Target, an HPr family phosphocarrier protein from Labrys: MLDMDRTLTGKALLTNTIGLHARPSVKLTQLAKRFQSTIRLALEESGPWIDAKSPVKVMRARAPKGSMLYFNVSGPDDEAALAAILALIEDKFGEE

Starting nanobody, numbered sequentially along the chain: EVQLVESGGGLVQAGGSLRLSCVASGITIEDYLMAWYRQPPGNERDWVATILNEHKYYADSVKGRFTVSRDNAKNTLYLQMNSLEPEDTATYYCWDFESNIWGQGTLVTVSS

Folding the sequences together gives this model.
Amino acid sequence: MLDMDRTLTGKALLTNTIGLHARPSVKLTQLAKRFQSTIRLALEESGPWIDAKSPVKVMRARAPKGSMLYFNVSGPDDEAALAAILALIEDKFGEE
Amino acid sequence: EVQLVESGGGLVQAGGSLRLSCVASGITIEDYLMAWYRQPPGNERDWVATILNEHKYYADSVKGRFTVSRDNAKNTLYLQMNSLEPEDTATYYCWDFESNIWGQGTLVTVSS
Repeated sequence: MLDMDRTLTGKALLTNTIGLHARPSVKLTQLAKRFQSTIRLALEESGPWIDAKSPVKVMRARAPKGSMLYFNVSGPDDEAALAAILALIEDKFGEE
Repeated sequence: EVQLVESGGGLVQAGGSLRLSCVASGITIEDYLMAWYRQPPGNERDWVATILNEHKYYADSVKGRFTVSRDNAKNTLYLQMNSLEPEDTATYYCWDFESNIWGQGTLVTVSS
């Protein structure tokens, strides 16, 4: 198996008060866009998967506080991308 | 203007330790997503560690051996490297996500 076909997975609990509203969604997508990897997000481990680089799609997920967010990441900077996203969510999007 | 200056590199024997520093100016490192990367000779730059406030993440190859930290009063990011192996030989860079600014790098050479 070639390493370029791997999918890195991760998850994070939303603990910020407003969940994935407009401003957290924009911050998440702006961070995701800095990485070359494909980054997908779901509210359930089985999907449906959405593009984490799309602010419209991320905001439409309307994930409230307490939701578990699941991530699939594929690409050359996959570890760095996942680490950055998990750090942002754990930091409550710098809002608290 | 944002500037990052790494220091602390050098020659060390396998099993040894080094602490790298990255002094930032033009930004306050508190609340900034920052990372350490390394570029082994003849290879591409590899991610090592990321820090955002108290939240820290490490590449699998360095977990348990390296610790990233910061001193907000000195506006300095650190990388403590323990149990060094020859495969850790690289130029180490600190990186700031918001500005996409890299330091000049500090060379670490681990001899067997």

The site is mostly helical. On the target, L31, F35 and the stretch A80, A83, A84, L86, A87 and L88 offer nonpolar surface, accompanied by basic R34 and acidic E79, E90 and D91. All structures and effects come from computational prediction, not measurement. Each candidate is built on and compared with the template, the best design so far.

The first candidate combines L33I, Y57N, F97L and E98A. Binder L33 (CDR1) touches target L31 and A84, while binder Y57 (CDR2) lies along target A83, L86 and A87 and hydrogen-bonds to E90. In CDR3, F97 contacts target L31 and R34, and the backbones of F97 and E98 bond to R34. Introducing these edits sharply lowers predicted affinity. The model cannot place this binder reliably, so no single edit can be blamed.

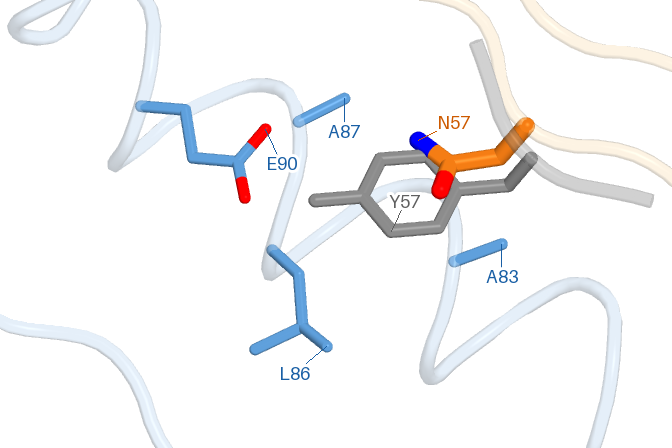
Y57N beside target A83, L86, A87 and E90, with the old side chain gray, the new one orange and target residues blue. Throughout, dashed lines are the polar contacts of just the one model drawn; some don't hold up in repeat predictions, and the text doesn't count them.

F97I alone replaces the ring resting on target L31 and R34. In simulations, this variant is predicted to bind more favorably, and it becomes the template. I97 gives up L31 but keeps its contact and backbone bond with R34, and binder W95 now reaches target F35. The smaller side chain may let CDR3 settle closer.

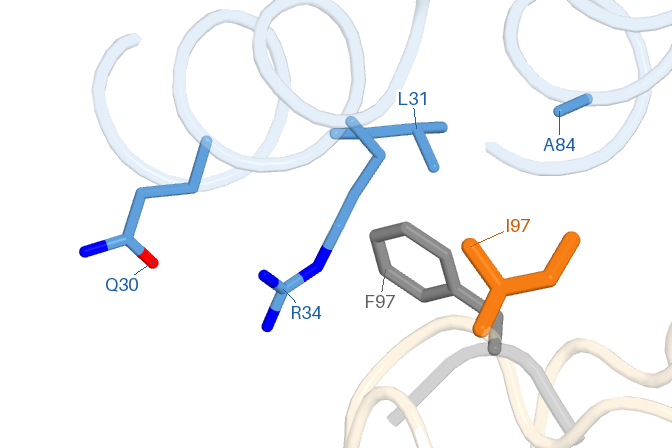
F97I with target Q30, L31, R34 and A84.

L33F enlarges the CDR1 leucine that meets target L31 and A84. The prediction is a much worse binder. F33 additionally reaches target A87 and L88, but binder W95 loses target F35. A rigid ring here may displace its neighbors despite touching more surface.

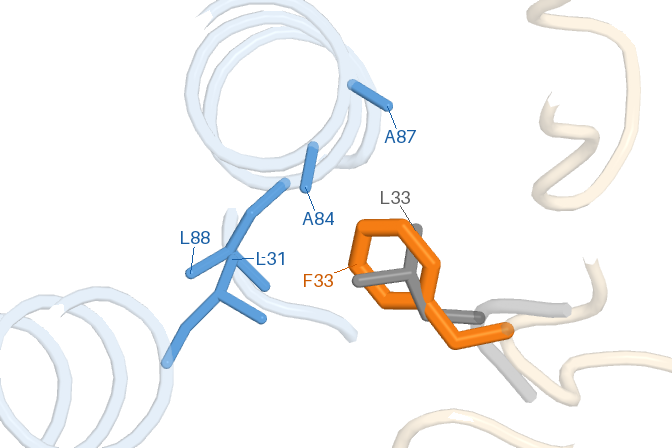
L33F with target L31, A84, A87 and L88.

H55V and Y57H both alter CDR2. Binder H55 contacts target A87, E90 and D91, and like Y57 it hydrogen-bonds to E90. Introducing the pair raises predicted affinity, and both edits carry forward. V55 covers the same residues without hydrogen bonds, H57 preserves the tyrosine's contacts, and binder N53 fits against target D91. Binder D31 and D60 also no longer sit near target D91 and E79, respectively, so reduced repulsion may contribute.

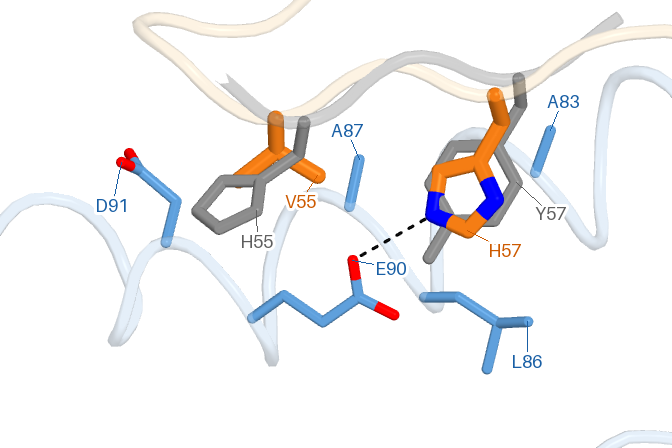
Y57H and H55V with target A83, L86, A87, E90 and D91.

V55K and H57Y change the valine against target A87, E90 and D91 and the histidine bonded to E90. The variant is predicted to bind far less favorably than the template. Y57 keeps the histidine's contacts, but K55 touches only E90 and forms no salt bridge. Lost coverage of A87 and D91 is the likelier cause, as an acidic neighborhood does not guarantee lysine a partner.

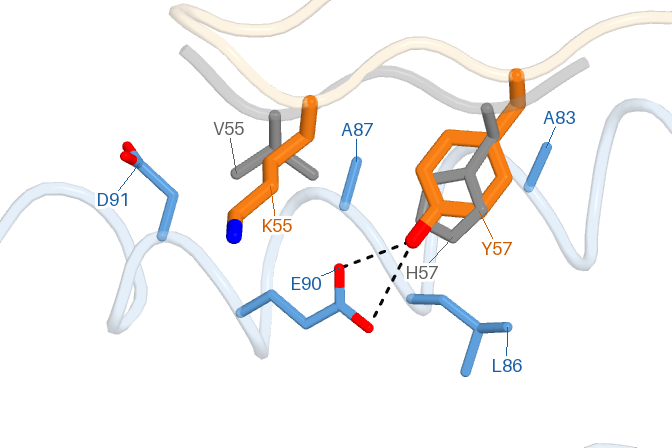
H57Y and V55K with target A83, L86, A87, E90 and D91.

L52I and V55I edit the CDR2 leucine touching target A87, L88 and D91 and the valine beside A87, E90 and D91. The computed result is a much weaker binder. I55 retains the valine's partners, whereas I52 loses L88, and binder H57 loses target L86. Branching close to the backbone may fit position 52 poorly, though the edits are not separated.

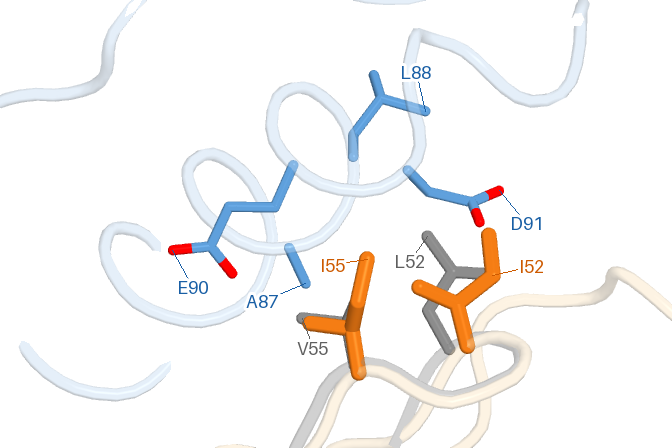
V55I and L52I with target A87, L88, E90 and D91.

N53E replaces the CDR2 asparagine that hydrogen-bonds to target D91. Introducing it greatly lowers predicted affinity. E53 still touches D91, but the bond is gone and the carboxylates lie close together. Exchanging a hydrogen-bond donor for a repelling charge probably explains the loss.

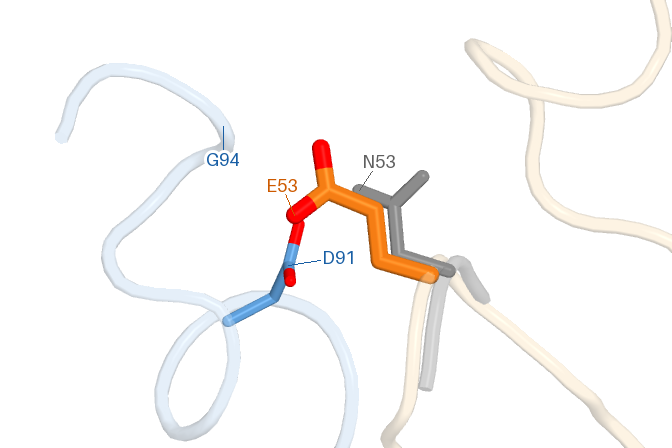
N53E with target D91 and G94.

The next candidate carries T28S, D31G, H57Y and E98M. Binder T28 and D31 in CDR1 make no lasting contact, H57 bonds to target E90, and E98 only grazes target R34. From simulations of the complex, the variant is expected to bind more favorably, and all four edits enter the template. Y57 keeps the bond and also rests against E90. M98 reaches target Q30 and L31 and bonds to R34 through its backbone, while S28 and G31 stay off the target. The added packing is a plausible cause, though no edit is isolated.

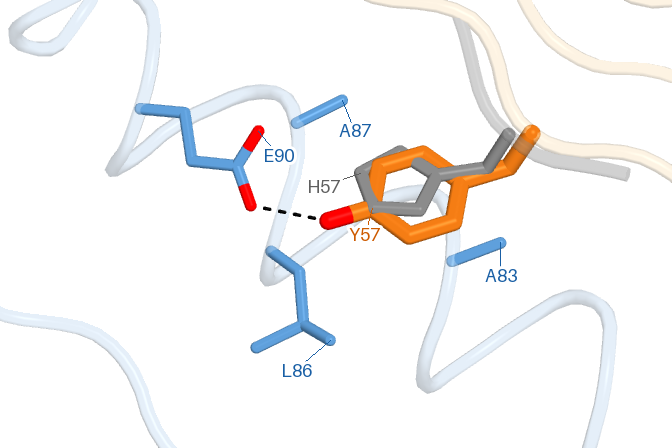
H57Y with target A83, L86, A87 and E90.

L33F, V55S, I97P and S99A come together. Binder L33 touches target L31, V55 touches target A87 and E90, I97 meets target R34 and F35, and S99 skims R34. The predicted result is a much worse binder. F33 extends to target A84 and A87 and S55 bonds to E90, but P97 retains only the backbone bond to R34, and binder M98 loses target Q30. L33F is already unfavorable alone, and thinner CDR3 packing may add to the cost.

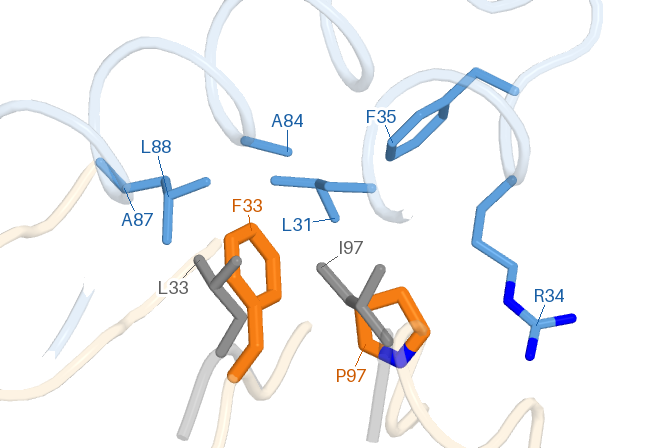
L33F and I97P with target L31, R34, F35, A84, A87 and L88.

L33M, V55I, M98F and N100S alter binder residues that contact, in order, target L31; A87 and E90; Q30 and L31; and R34. Introducing them leaves predicted affinity about level, and the template stays. M33 adds target A84 and L88, I55 adds D91, and S100 bonds to R34. However, F98 loses target Q30, and binder L52, N53 and W95 each shed some packing, so gains and losses may cancel.

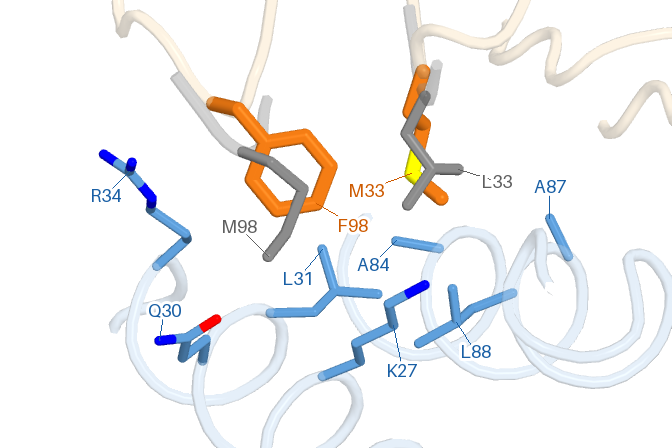
L33M and M98F with target K27, Q30, L31, R34, A84, A87 and L88.

Y57W and N100Q replace the tyrosine bonded to target E90 and the CDR3 asparagine resting on target R34. This variant is predicted to bind less favorably than the template. W57 still covers target A83, L86 and A87 but loses E90, Q100 hardly reaches R34, and binder I97 loses its backbone bond there. Either missing hydrogen bond could account for the decline.

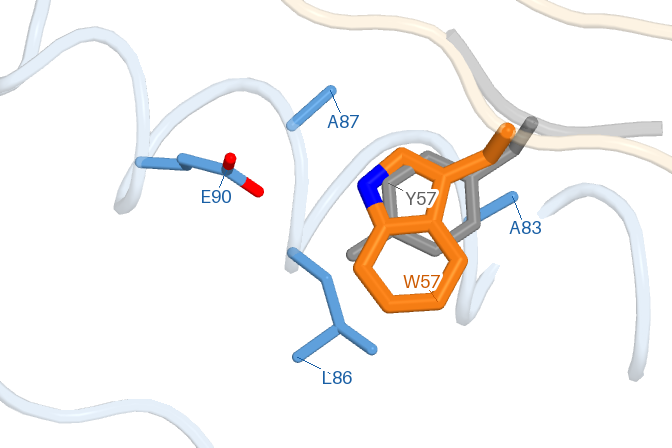
Y57W with target A83, L86, A87 and E90.

S99A removes the hydroxyl from a CDR3 residue that only brushes target R34. Essentially no change in binding is predicted, and the edit is not kept. A99 is equally peripheral, suggesting that the hydroxyl contributes little.

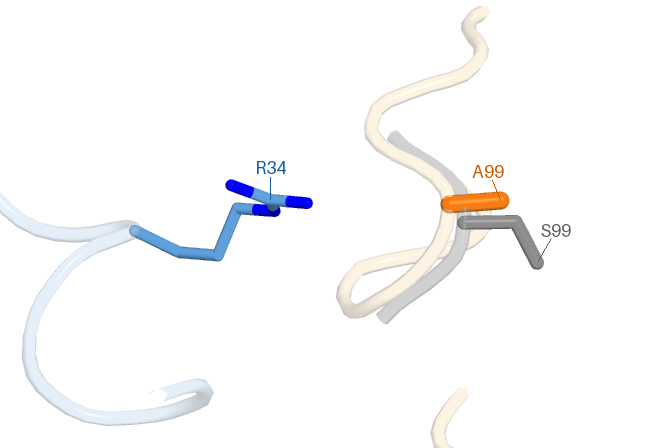
S99A with target R34.

W95E puts an acid in place of the CDR3 tryptophan lying against target R34 and F35. Introducing it roughly preserves predicted affinity, and the template is unchanged. E95 has no persistent partner, and binder I97 and M98 loosen from R34, while binder L33 regains target A84. The contacts do not explain why the cost is so small.

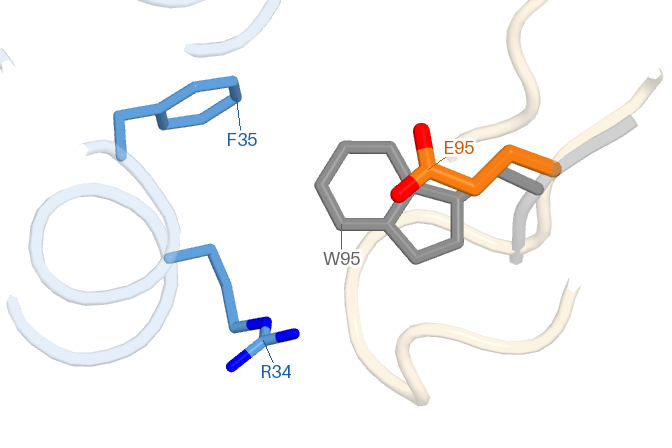
W95E with target R34 and F35.

L52W enlarges the leucine set against target A87, L88 and D91. In simulations, this variant is predicted to bind far less favorably. W52 bonds to D91 and reaches target G94 but leaves A87, and binder M98 loses target Q30. The indole is probably too bulky to sit where leucine does.

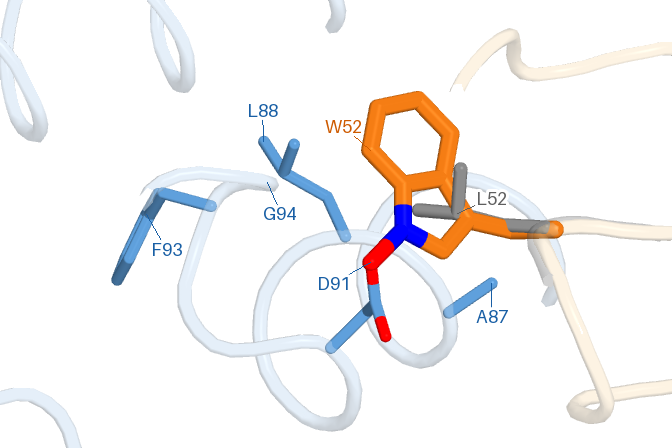
L52W with target A87, L88, D91, F93 and G94.

L33R and L52Y replace the leucines facing target L31 and target A87, L88 and D91, respectively. The prediction is a far worse binder. No dependable binding arrangement emerges, so new contacts cannot be assigned. A charge and a large ring may both be hard to accommodate on this largely nonpolar surface.

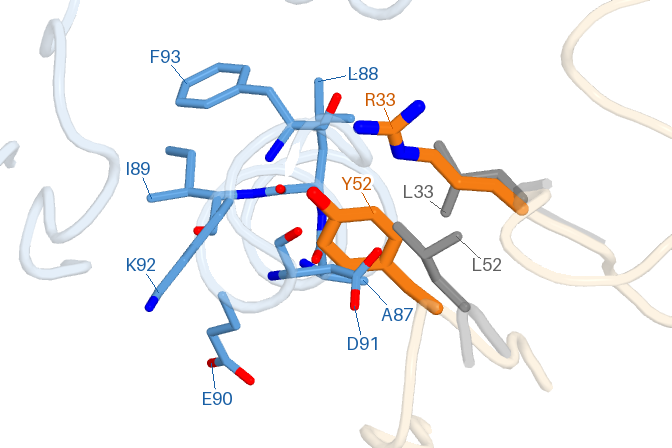
L33R and L52Y, overlaid on the template's pose, with target A87, L88, E90 and D91 among the residues drawn.

T50S and N53M change a CDR2 threonine in marginal contact with target A84 and the asparagine bonded to target D91. Introducing them strongly lowers predicted affinity. S50 has no stable contact, M53 touches D91 without bonding, and binder M98 loses its backbone bond to target R34. As with N53E, the missing bond to D91 is a likely cause.

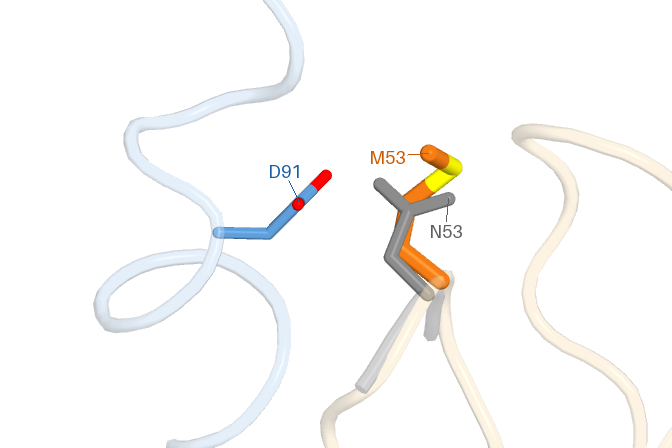
N53M with target D91.

N53Y and N100E replace the asparagines that bond to target D91 and rest on target R34, respectively. The modelled variant is expected to bind much less favorably. E100 forms a salt bridge with R34, but Y53 makes no bond to D91, and binder L52, W95 and I97 each lose an interaction. The new ion pair apparently cannot offset these losses.

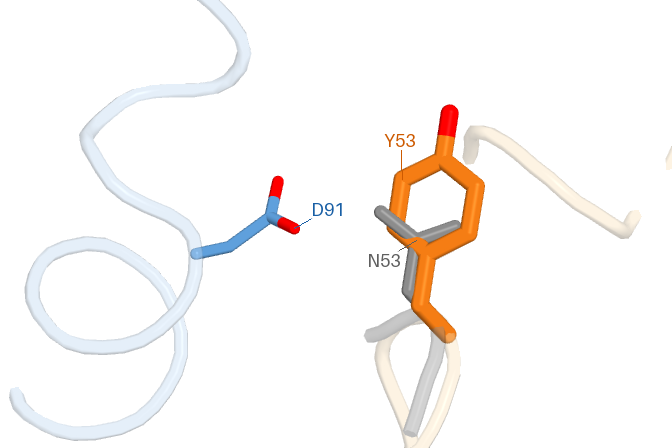
N53Y with target D91.

The best design overall carries T28S, D31G, H55V, F97I and E98M. It is predicted to bind far better than the start, with a confidently modelled interface.

Final sequence: EVQLVESGGGLVQAGGSLRLSCVASGISIEGYLMAWYRQPPGNERDWVATILNEVKYYADSVKGRFTVSRDNAKNTLYLQMNSLEPEDTATYYCWDIMSNIWGQGTLVTVSS

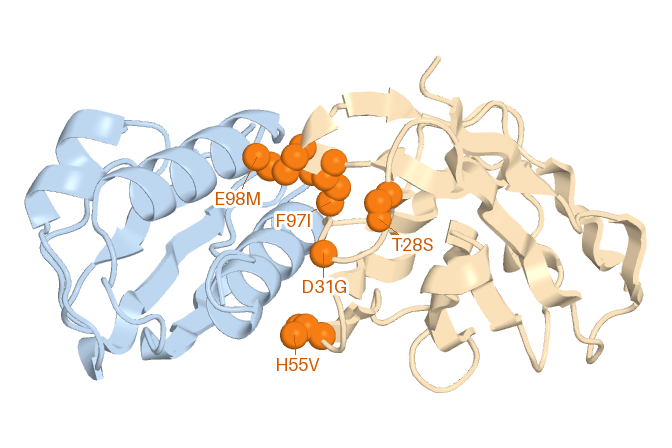
The final complex, with the target pale blue, the binder pale orange and side chains that differ from the start as orange spheres.

The predictions favor a binder that covers this target's helical surface with moderately sized nonpolar side chains and offers hydrogen bonds to its acids. In CDR2, that means leucine at 52 against target A87 and L88, asparagine at 53 bonded to target D91, a compact residue such as valine at 55, and tyrosine or histidine at 57 bonded to target E90. Binder L33 covers target L31, and framework W47, never varied, covers target E79, A80 and A83. In CDR3, isoleucine at 97 is favored over phenylalanine and, together with methionine at 98, holds target R34 through backbone bonds. Binder positions 95 and 99 appear more tolerant.

The predictions disfavor large rings at binder positions 33 and 52 and every replacement tried at 53, with acid there facing direct repulsion. Lysine at 55 and tryptophan at 57 are also suspect, although each is tested only alongside another edit. An added contact or salt bridge is not expected to help when it comes at the expense of this core fit.